Engineer: The target is the bacterial immunity protein Imm1.

Target sequence: MLIEHFTGKKECDNINELKEVLKNRTEKGVNEFIISPNEKFPYMIMGVNGIYACLSYFRNEDDPGFSSVNANPILDSSGISVFYTNTDNEEIEVANYSIVEVEKAVSAVEEFFYTKQLPKCIEWEEL

Starting nanobody sequence: QLQLQESGPGLVKPSETLSLTCTVSGGSVSDGFAVNSWIRQPPGKGLEWIGHITGSLKTRYNPSLENRVTISVDTSKNQFSLKLSSVTAADTAVYYCARNERDHSTFKLYYYRGQGTLVTVSS

Modelled complex:
């Protein structure tokens, strides 16, 4: 499974390689991980900013996807937080209700690595 | 080139309904891969997410506003709209429409935001 992020890419063949790749952060403490199979779909994206993360899952072409949600909010649920996409200089705004703890997000990516299906260890909104 | 343009009244009386429209140019409001959103910034405060609507007409709203918010689509005009009922001075803000598009072939996210429109709630 190919993992692309701001400072490189890695073909991960096992969970230990995945765990190591997912630790990468830029000097700003951010990253965006694209976790894709050879078949292209389904794939996941994990945005990370410090202790916070947001996840997306896509089934096919033209899919708006699934977005992570947190039933136990760790931030003010009405607010917006900054994440980065494409490069560590391109800001996006993410609704706080979609933000999970980074440890939960990493666990979800690890589940996806094994199952190649929507992770069950976190909650999702189908878009 | 996709563009978003907010339109609607800049002044709304208390207890009335705030109504704004976002016109999409260079794309379709009905695109299945797109998520169209409303956000606002009250004076001196951070950005607040109001809600979103997809091309399949799925909506989600900020829980604190949920009982007062409706987001809808008019495909014939290529627009999506916000209605916020029972407004108070606390609803005075700059309102923005926004849109996310994921290009699944390149994995790139395209984020578009309108210029914003100030809505003042005042007698």

Analyst: Nothing here is measured; all structures and effects on binding are computed predictions.

Engineer: Can you tell me whether L109Q damages the interface between this binder and the target?

Analyst: No, it is predicted to benefit binding. In the binder's CDR3, leucine rests against target T85 and I92. Glutamine gives up I92 but adds a hydrogen bond to T85, keeping the backbone bond to target N86. A polar side chain may suit the threonine's hydroxyl here. Binder N62 and S64 also gain hydrogen bonds to target S78. This becomes the best design so far.

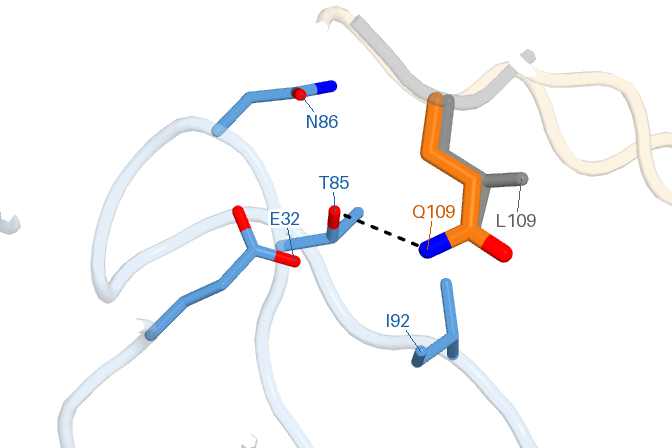
L109Q with target E32, T85, N86 and I92, showing the old side chain in gray, the new in orange and target residues in blue. Dashes in these pictures mark polar contacts in a single prediction; the text goes by what most predictions agree on, which may be fewer bonds.

Engineer: Would R60N+Q109L tighten or loosen that design's grip on the target?

Analyst: Loosen it, the predictions say. In CDR2, asparagine replaces the salt bridge to target E125 with a hydrogen bond and no longer reaches target Y97. Q109L undoes the previous mutation, and the new bonds to target T85 and S78 disappear. That reversal could explain the drop by itself, so the effect of R60N is unclear.

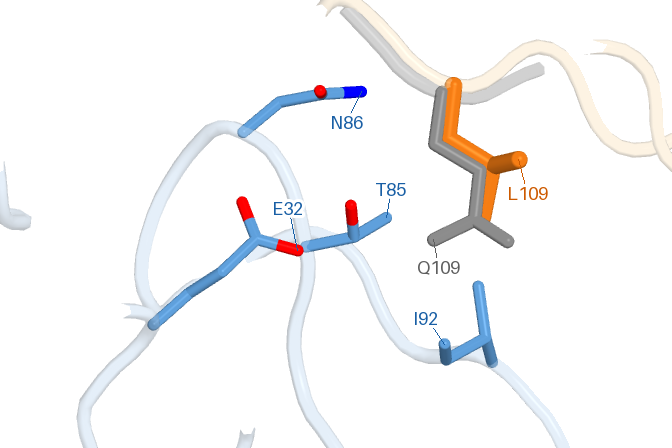
Q109L with target E32, T85, N86 and I92.

Engineer: Is the binder improved by Y111N?

Analyst: It appears not; predicted binding hardly changes. The CDR3 tyrosine lies against target I92 and E93 and hydrogen-bonds to E93, whereas asparagine only grazes target T85, E90 and I92. The bonds from binder N62 and S64 to target S78 go too. The contacts don't explain why these losses cost so little. Y111 stays.

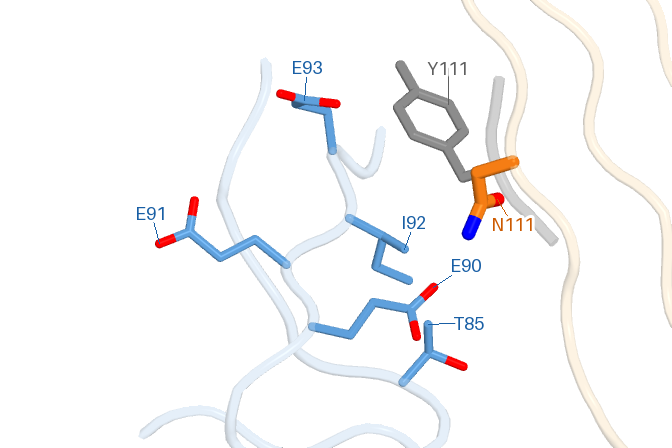
Y111N with target T85, E90, I92 and E93.

Engineer: Should I prioritize K58N when choosing which binders to make?

Analyst: No particular reason; computed binding is about the same. This CDR2 position trades a salt bridge with target E126 for contact with target L127 and a hydrogen bond to its backbone. One may offset the other. K58 stays.

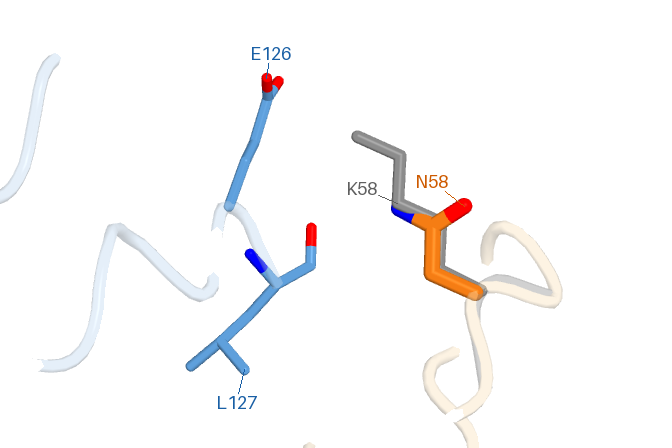
K58N beside target E126 and L127.

Engineer: Is F33Y something I'd regret ordering, binding-wise?

Analyst: Not really; binding is expected to hold. Either CDR1 residue sits against target D62 and makes a backbone-to-backbone hydrogen bond with it. The extra hydroxyl finds no new partner, and the mutation is not kept.

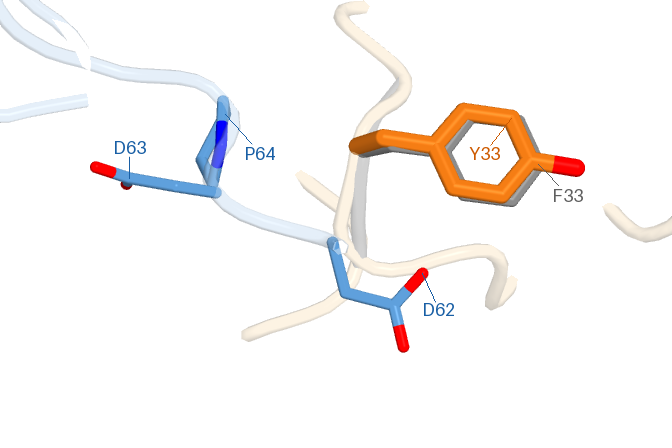
F33Y near target D62, D63 and P64.

Engineer: Verdict on S105E+Q109L?

Analyst: Detrimental, as modelled. In CDR3, S105 only brushes target K40 and E61. Glutamate forms a salt bridge with K40 but brings its negative charge close to E61. Q109L again removes the hydrogen bond to target T85, and those from binder N62 and S64 to target S78 vanish, though binder R60 gains one to target Y97. With the reversal present, the drop can't be pinned on charge repulsion.

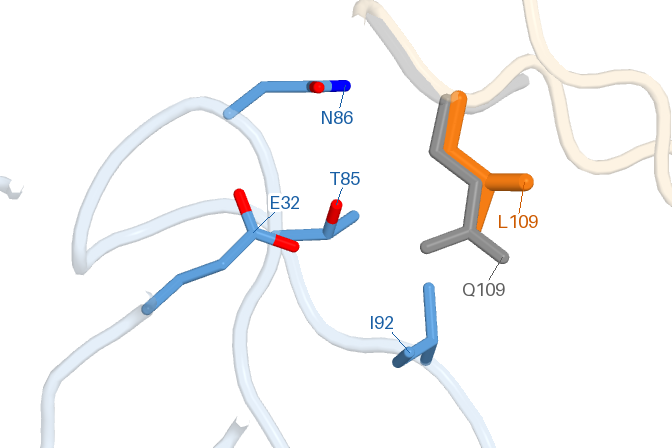
Q109L among target E32, T85, N86 and I92.

Engineer: Does T54L damage the interface?

Analyst: No, binding is predicted to hold. Both side chains at this CDR2 position touch target L127. Nearby, binder H52 loses contact with L127, and binder K58 swaps its salt bridge with target E126 for a bond to that residue's backbone. The larger residue seems to be accommodated without benefit, so the best design so far still carries only L109Q.

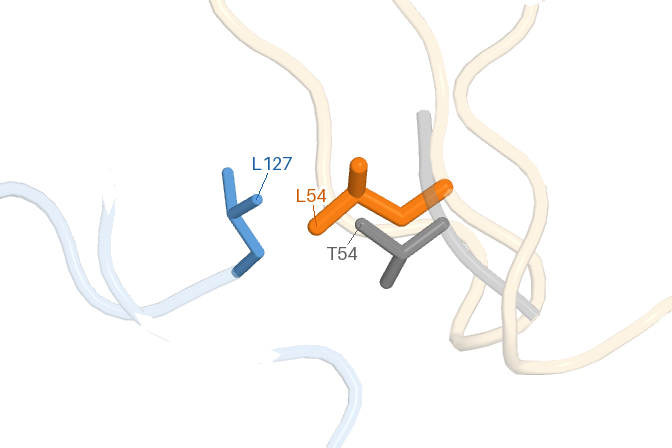
T54L beside target L127.

Engineer: Would R102V+F107M tighten or loosen the grip?

Analyst: Tighten it, by prediction. Both are in CDR3. Valine keeps arginine's contact with target F58 but gives up target I45 and a salt bridge to target E32. Methionine keeps phenylalanine's contacts with target I34, K40 and Y43 and adds S36. Elsewhere, binder V35 reaches target L127 and binder H52 bonds to target Y97, while some contacts go, including binder K58's salt bridge. A smaller nonpolar residue and a more flexible one may let the loop settle better, but neither can be credited alone. Both join L109Q in the best design so far.

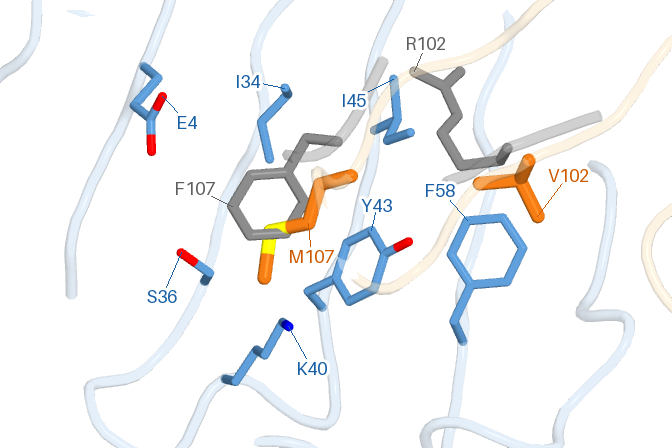
R102V+F107M with target I34, S36, K40, Y43, I45 and F58.

Engineer: Is that binder improved by M107I+Y111L?

Analyst: It appears not; predicted binding worsens. Isoleucine keeps target I34 and Y43 but loses S36 and K40. Leucine keeps target I92 but loses both the packing and the hydrogen bond with target E93. Both positions cover less of the target, and this design alone can't separate their effects.

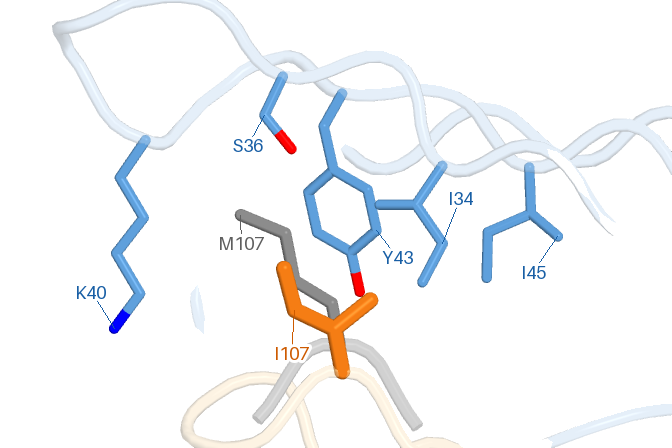
M107I with target I34, S36, K40 and Y43.

Engineer: Should I prioritize F33N+M107R?

Analyst: No particular reason; modelled binding stays level. Asparagine loses target D63 but stays against D62 and makes a backbone bond with it, suggesting that the ring is dispensable. Arginine still lies along target I34 and Y43, while hydrogen-bonding to target S36 and the K40 backbone. Neither mutation is carried forward.

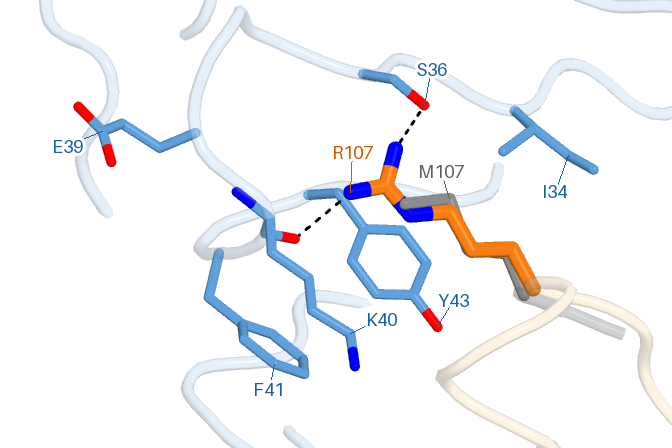
M107R with target I34, S36, K40 and Y43.

Engineer: Would I regret ordering Q109L alone on the best design so far?

Analyst: Not really; expected binding is about the same. With V102 and M107 present, binder Q109 has different partners: it hydrogen-bonds to target E32 and touches target I45. Leucine keeps I45 and loses the bond. Glutamine stays, but its earlier advantage seems to depend on the surrounding loop.

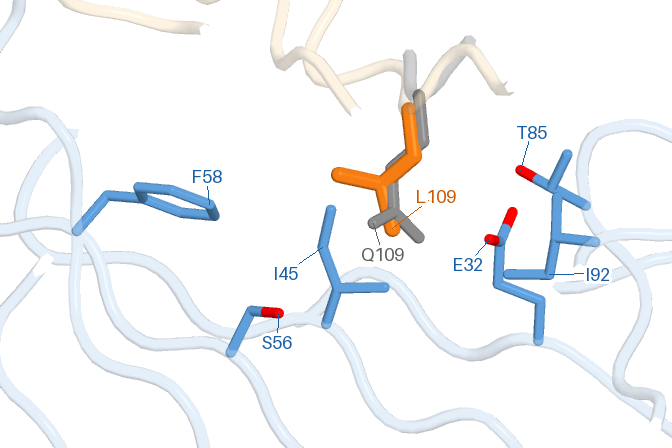
Q109L with target E32, I45, F58 and T85.

Engineer: Verdict on K58R+M107R?

Analyst: Neutral, in the predictions. R58 keeps a bond to the backbone of target L127 and forms a salt bridge with target E126. R107 retains target I34 and Y43, exchanges K40 for E39, bonds to S36 and pairs with E4. The new salt bridges bring no net gain, perhaps because they barely repay the cost of taking charged groups out of water.

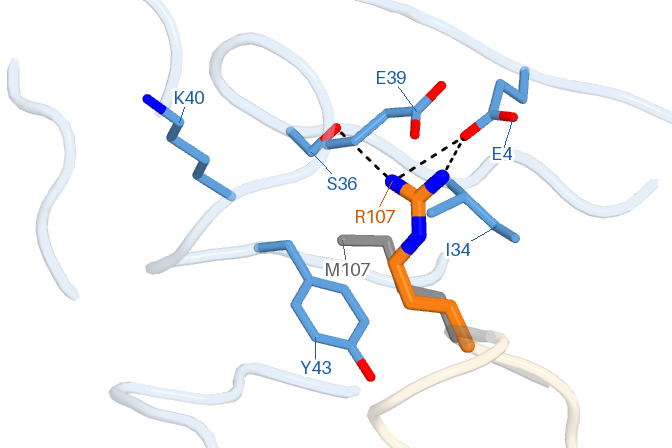
M107R with target E4, I34, S36, E39 and Y43.

Engineer: Can you tell me whether M107R by itself damages the interface?

Analyst: No, computed binding holds. Here arginine touches only target I34 and Y43, losing S36 and K40, while binder Q109 picks up target T85. Arginine's long hydrocarbon stem probably stands in for methionine. M107 stays.

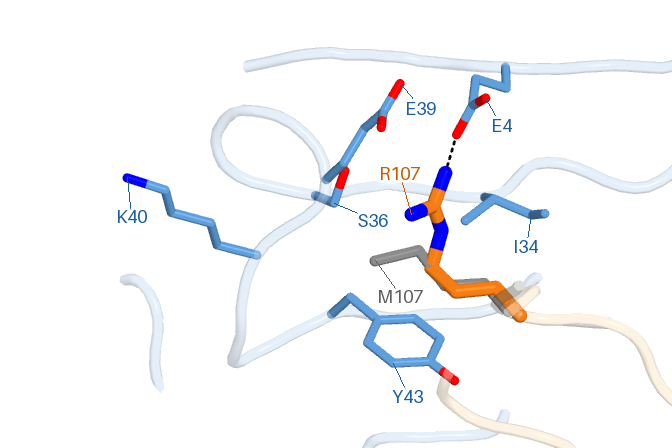
M107R near target I34, S36, K40 and Y43.

Engineer: Would M107I alone tighten or loosen the grip?

Analyst: Neither, as modelled. Isoleucine loses target S36 but keeps I34, K40 and Y43. Since it is tolerated alone, the drop with M107I+Y111L points to Y111L or to the combination.

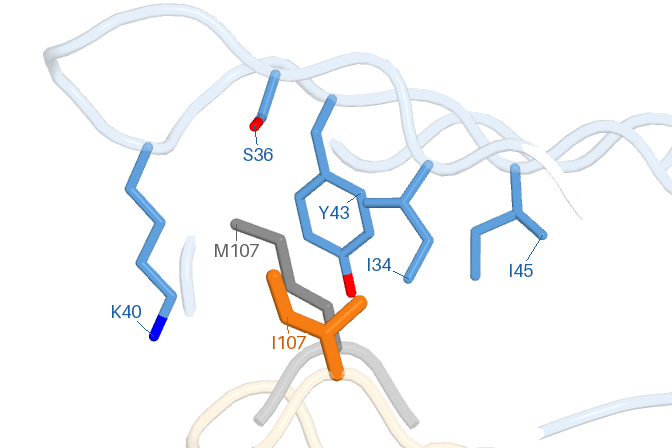
M107I near target I34, S36, K40 and Y43.

Engineer: Is the binder improved by S105R+Y111I?

Analyst: It appears not; binding is predicted to weaken. In the best design so far, the backbone of S105 hydrogen-bonds to target K40, which R105 here only skims. Isoleucine at 111 keeps target I92 but loses E93, as leucine did. Binder F33 and V35 also lose contact with target D63 and L127, respectively, as in the Y111L design. The resemblance casts suspicion on position 111.

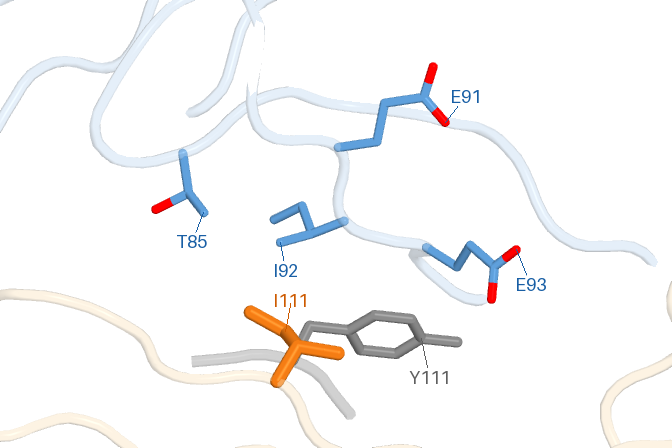
Y111I with target T85, E91, I92 and E93.

Engineer: Should I prioritize S105R on its own?

Analyst: No particular reason; predicted binding is essentially unchanged. The bond to target K40 survives, and because it uses the binder's backbone, it needn't depend on serine. S105 stays. The previous drop therefore likely comes from Y111I or the pairing.

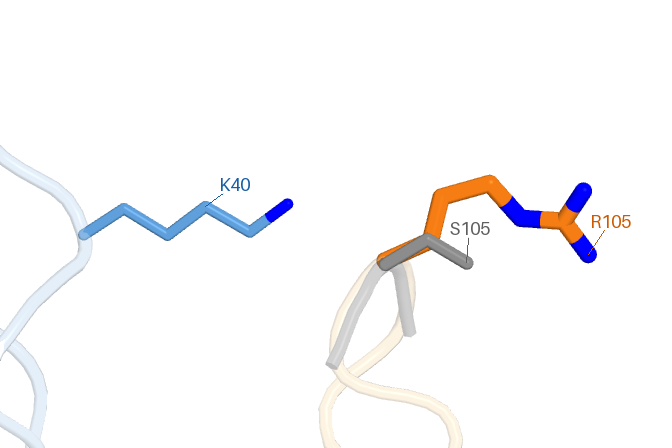
S105R beside target K40.

Engineer: Is S56Q in the binder something I'd regret ordering?

Analyst: Not really; modelled binding barely moves. This CDR2 serine hardly reaches target L127, and the longer glutamine meets target P64 instead. That contact brings no evident benefit, so the serine stays.

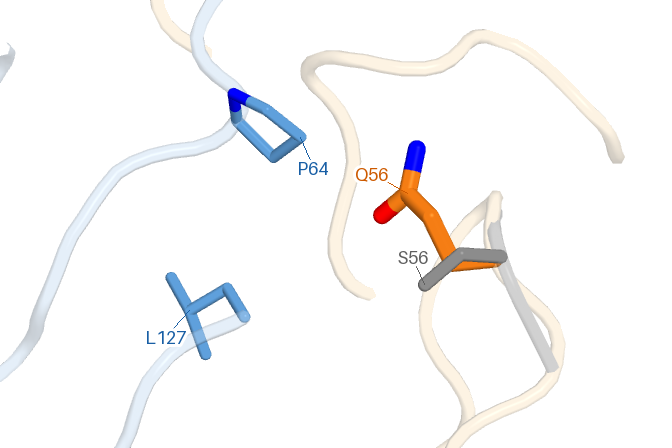
Binder S56Q with target P64 and L127.

Engineer: Which design is best overall?

Analyst: The one carrying R102V+F107M+L109Q. Its predicted binding is far better than the starting nanobody's, and its interface is modelled with confidence.

Final sequence: QLQLQESGPGLVKPSETLSLTCTVSGGSVSDGFAVNSWIRQPPGKGLEWIGHITGSLKTRYNPSLENRVTISVDTSKNQFSLKLSSVTAADTAVYYCARNEVDHSTMKQYYYRGQGTLVTVSS

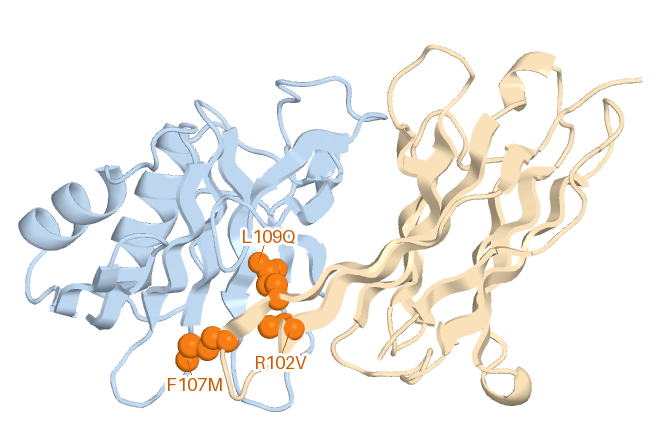
The whole final complex, with the target in pale blue, the binder in pale orange and side chains that differ from the start as orange spheres.

Engineer: What does this target want from a binder?

Analyst: The predictions favor a CDR3 that covers the target's nonpolar strand residues and hydrogen-bonds to their polar neighbors. They favor a small valine at 102, against target F58, together with methionine at 107. Isoleucine and arginine also serve at 107, and all three touch target I34 and Y43. Glutamine at 109 beats leucine in the starting loop, but the two are about level once V102 and M107 are present.

At 111, they favor keeping tyrosine against target I92 and E93. Leucine and isoleucine there each appear in a design predicted to be weaker, whose other mutation is harmless alone. Asparagine is tolerated in the earlier loop, however, so the E93 bond is not always required.

Much of the remaining modelled interface is never varied. Binder H104 nestles among target F41, Y43, F58 and E61, and binder H52 bonds to target Y97 and E125. In the framework, I39, L47 and W49 cover target I80, W49 and N62 bond to target S78, and R113 pairs with target E93. Keeping these is the cautious choice, as is keeping binder R60.

The substitutions at binder 33, 54, 56 and 58, and S105R, offer no predicted gain. Above all, the predictions argue against branched aliphatic residues at 111, and against assuming that an extra salt bridge will strengthen binding.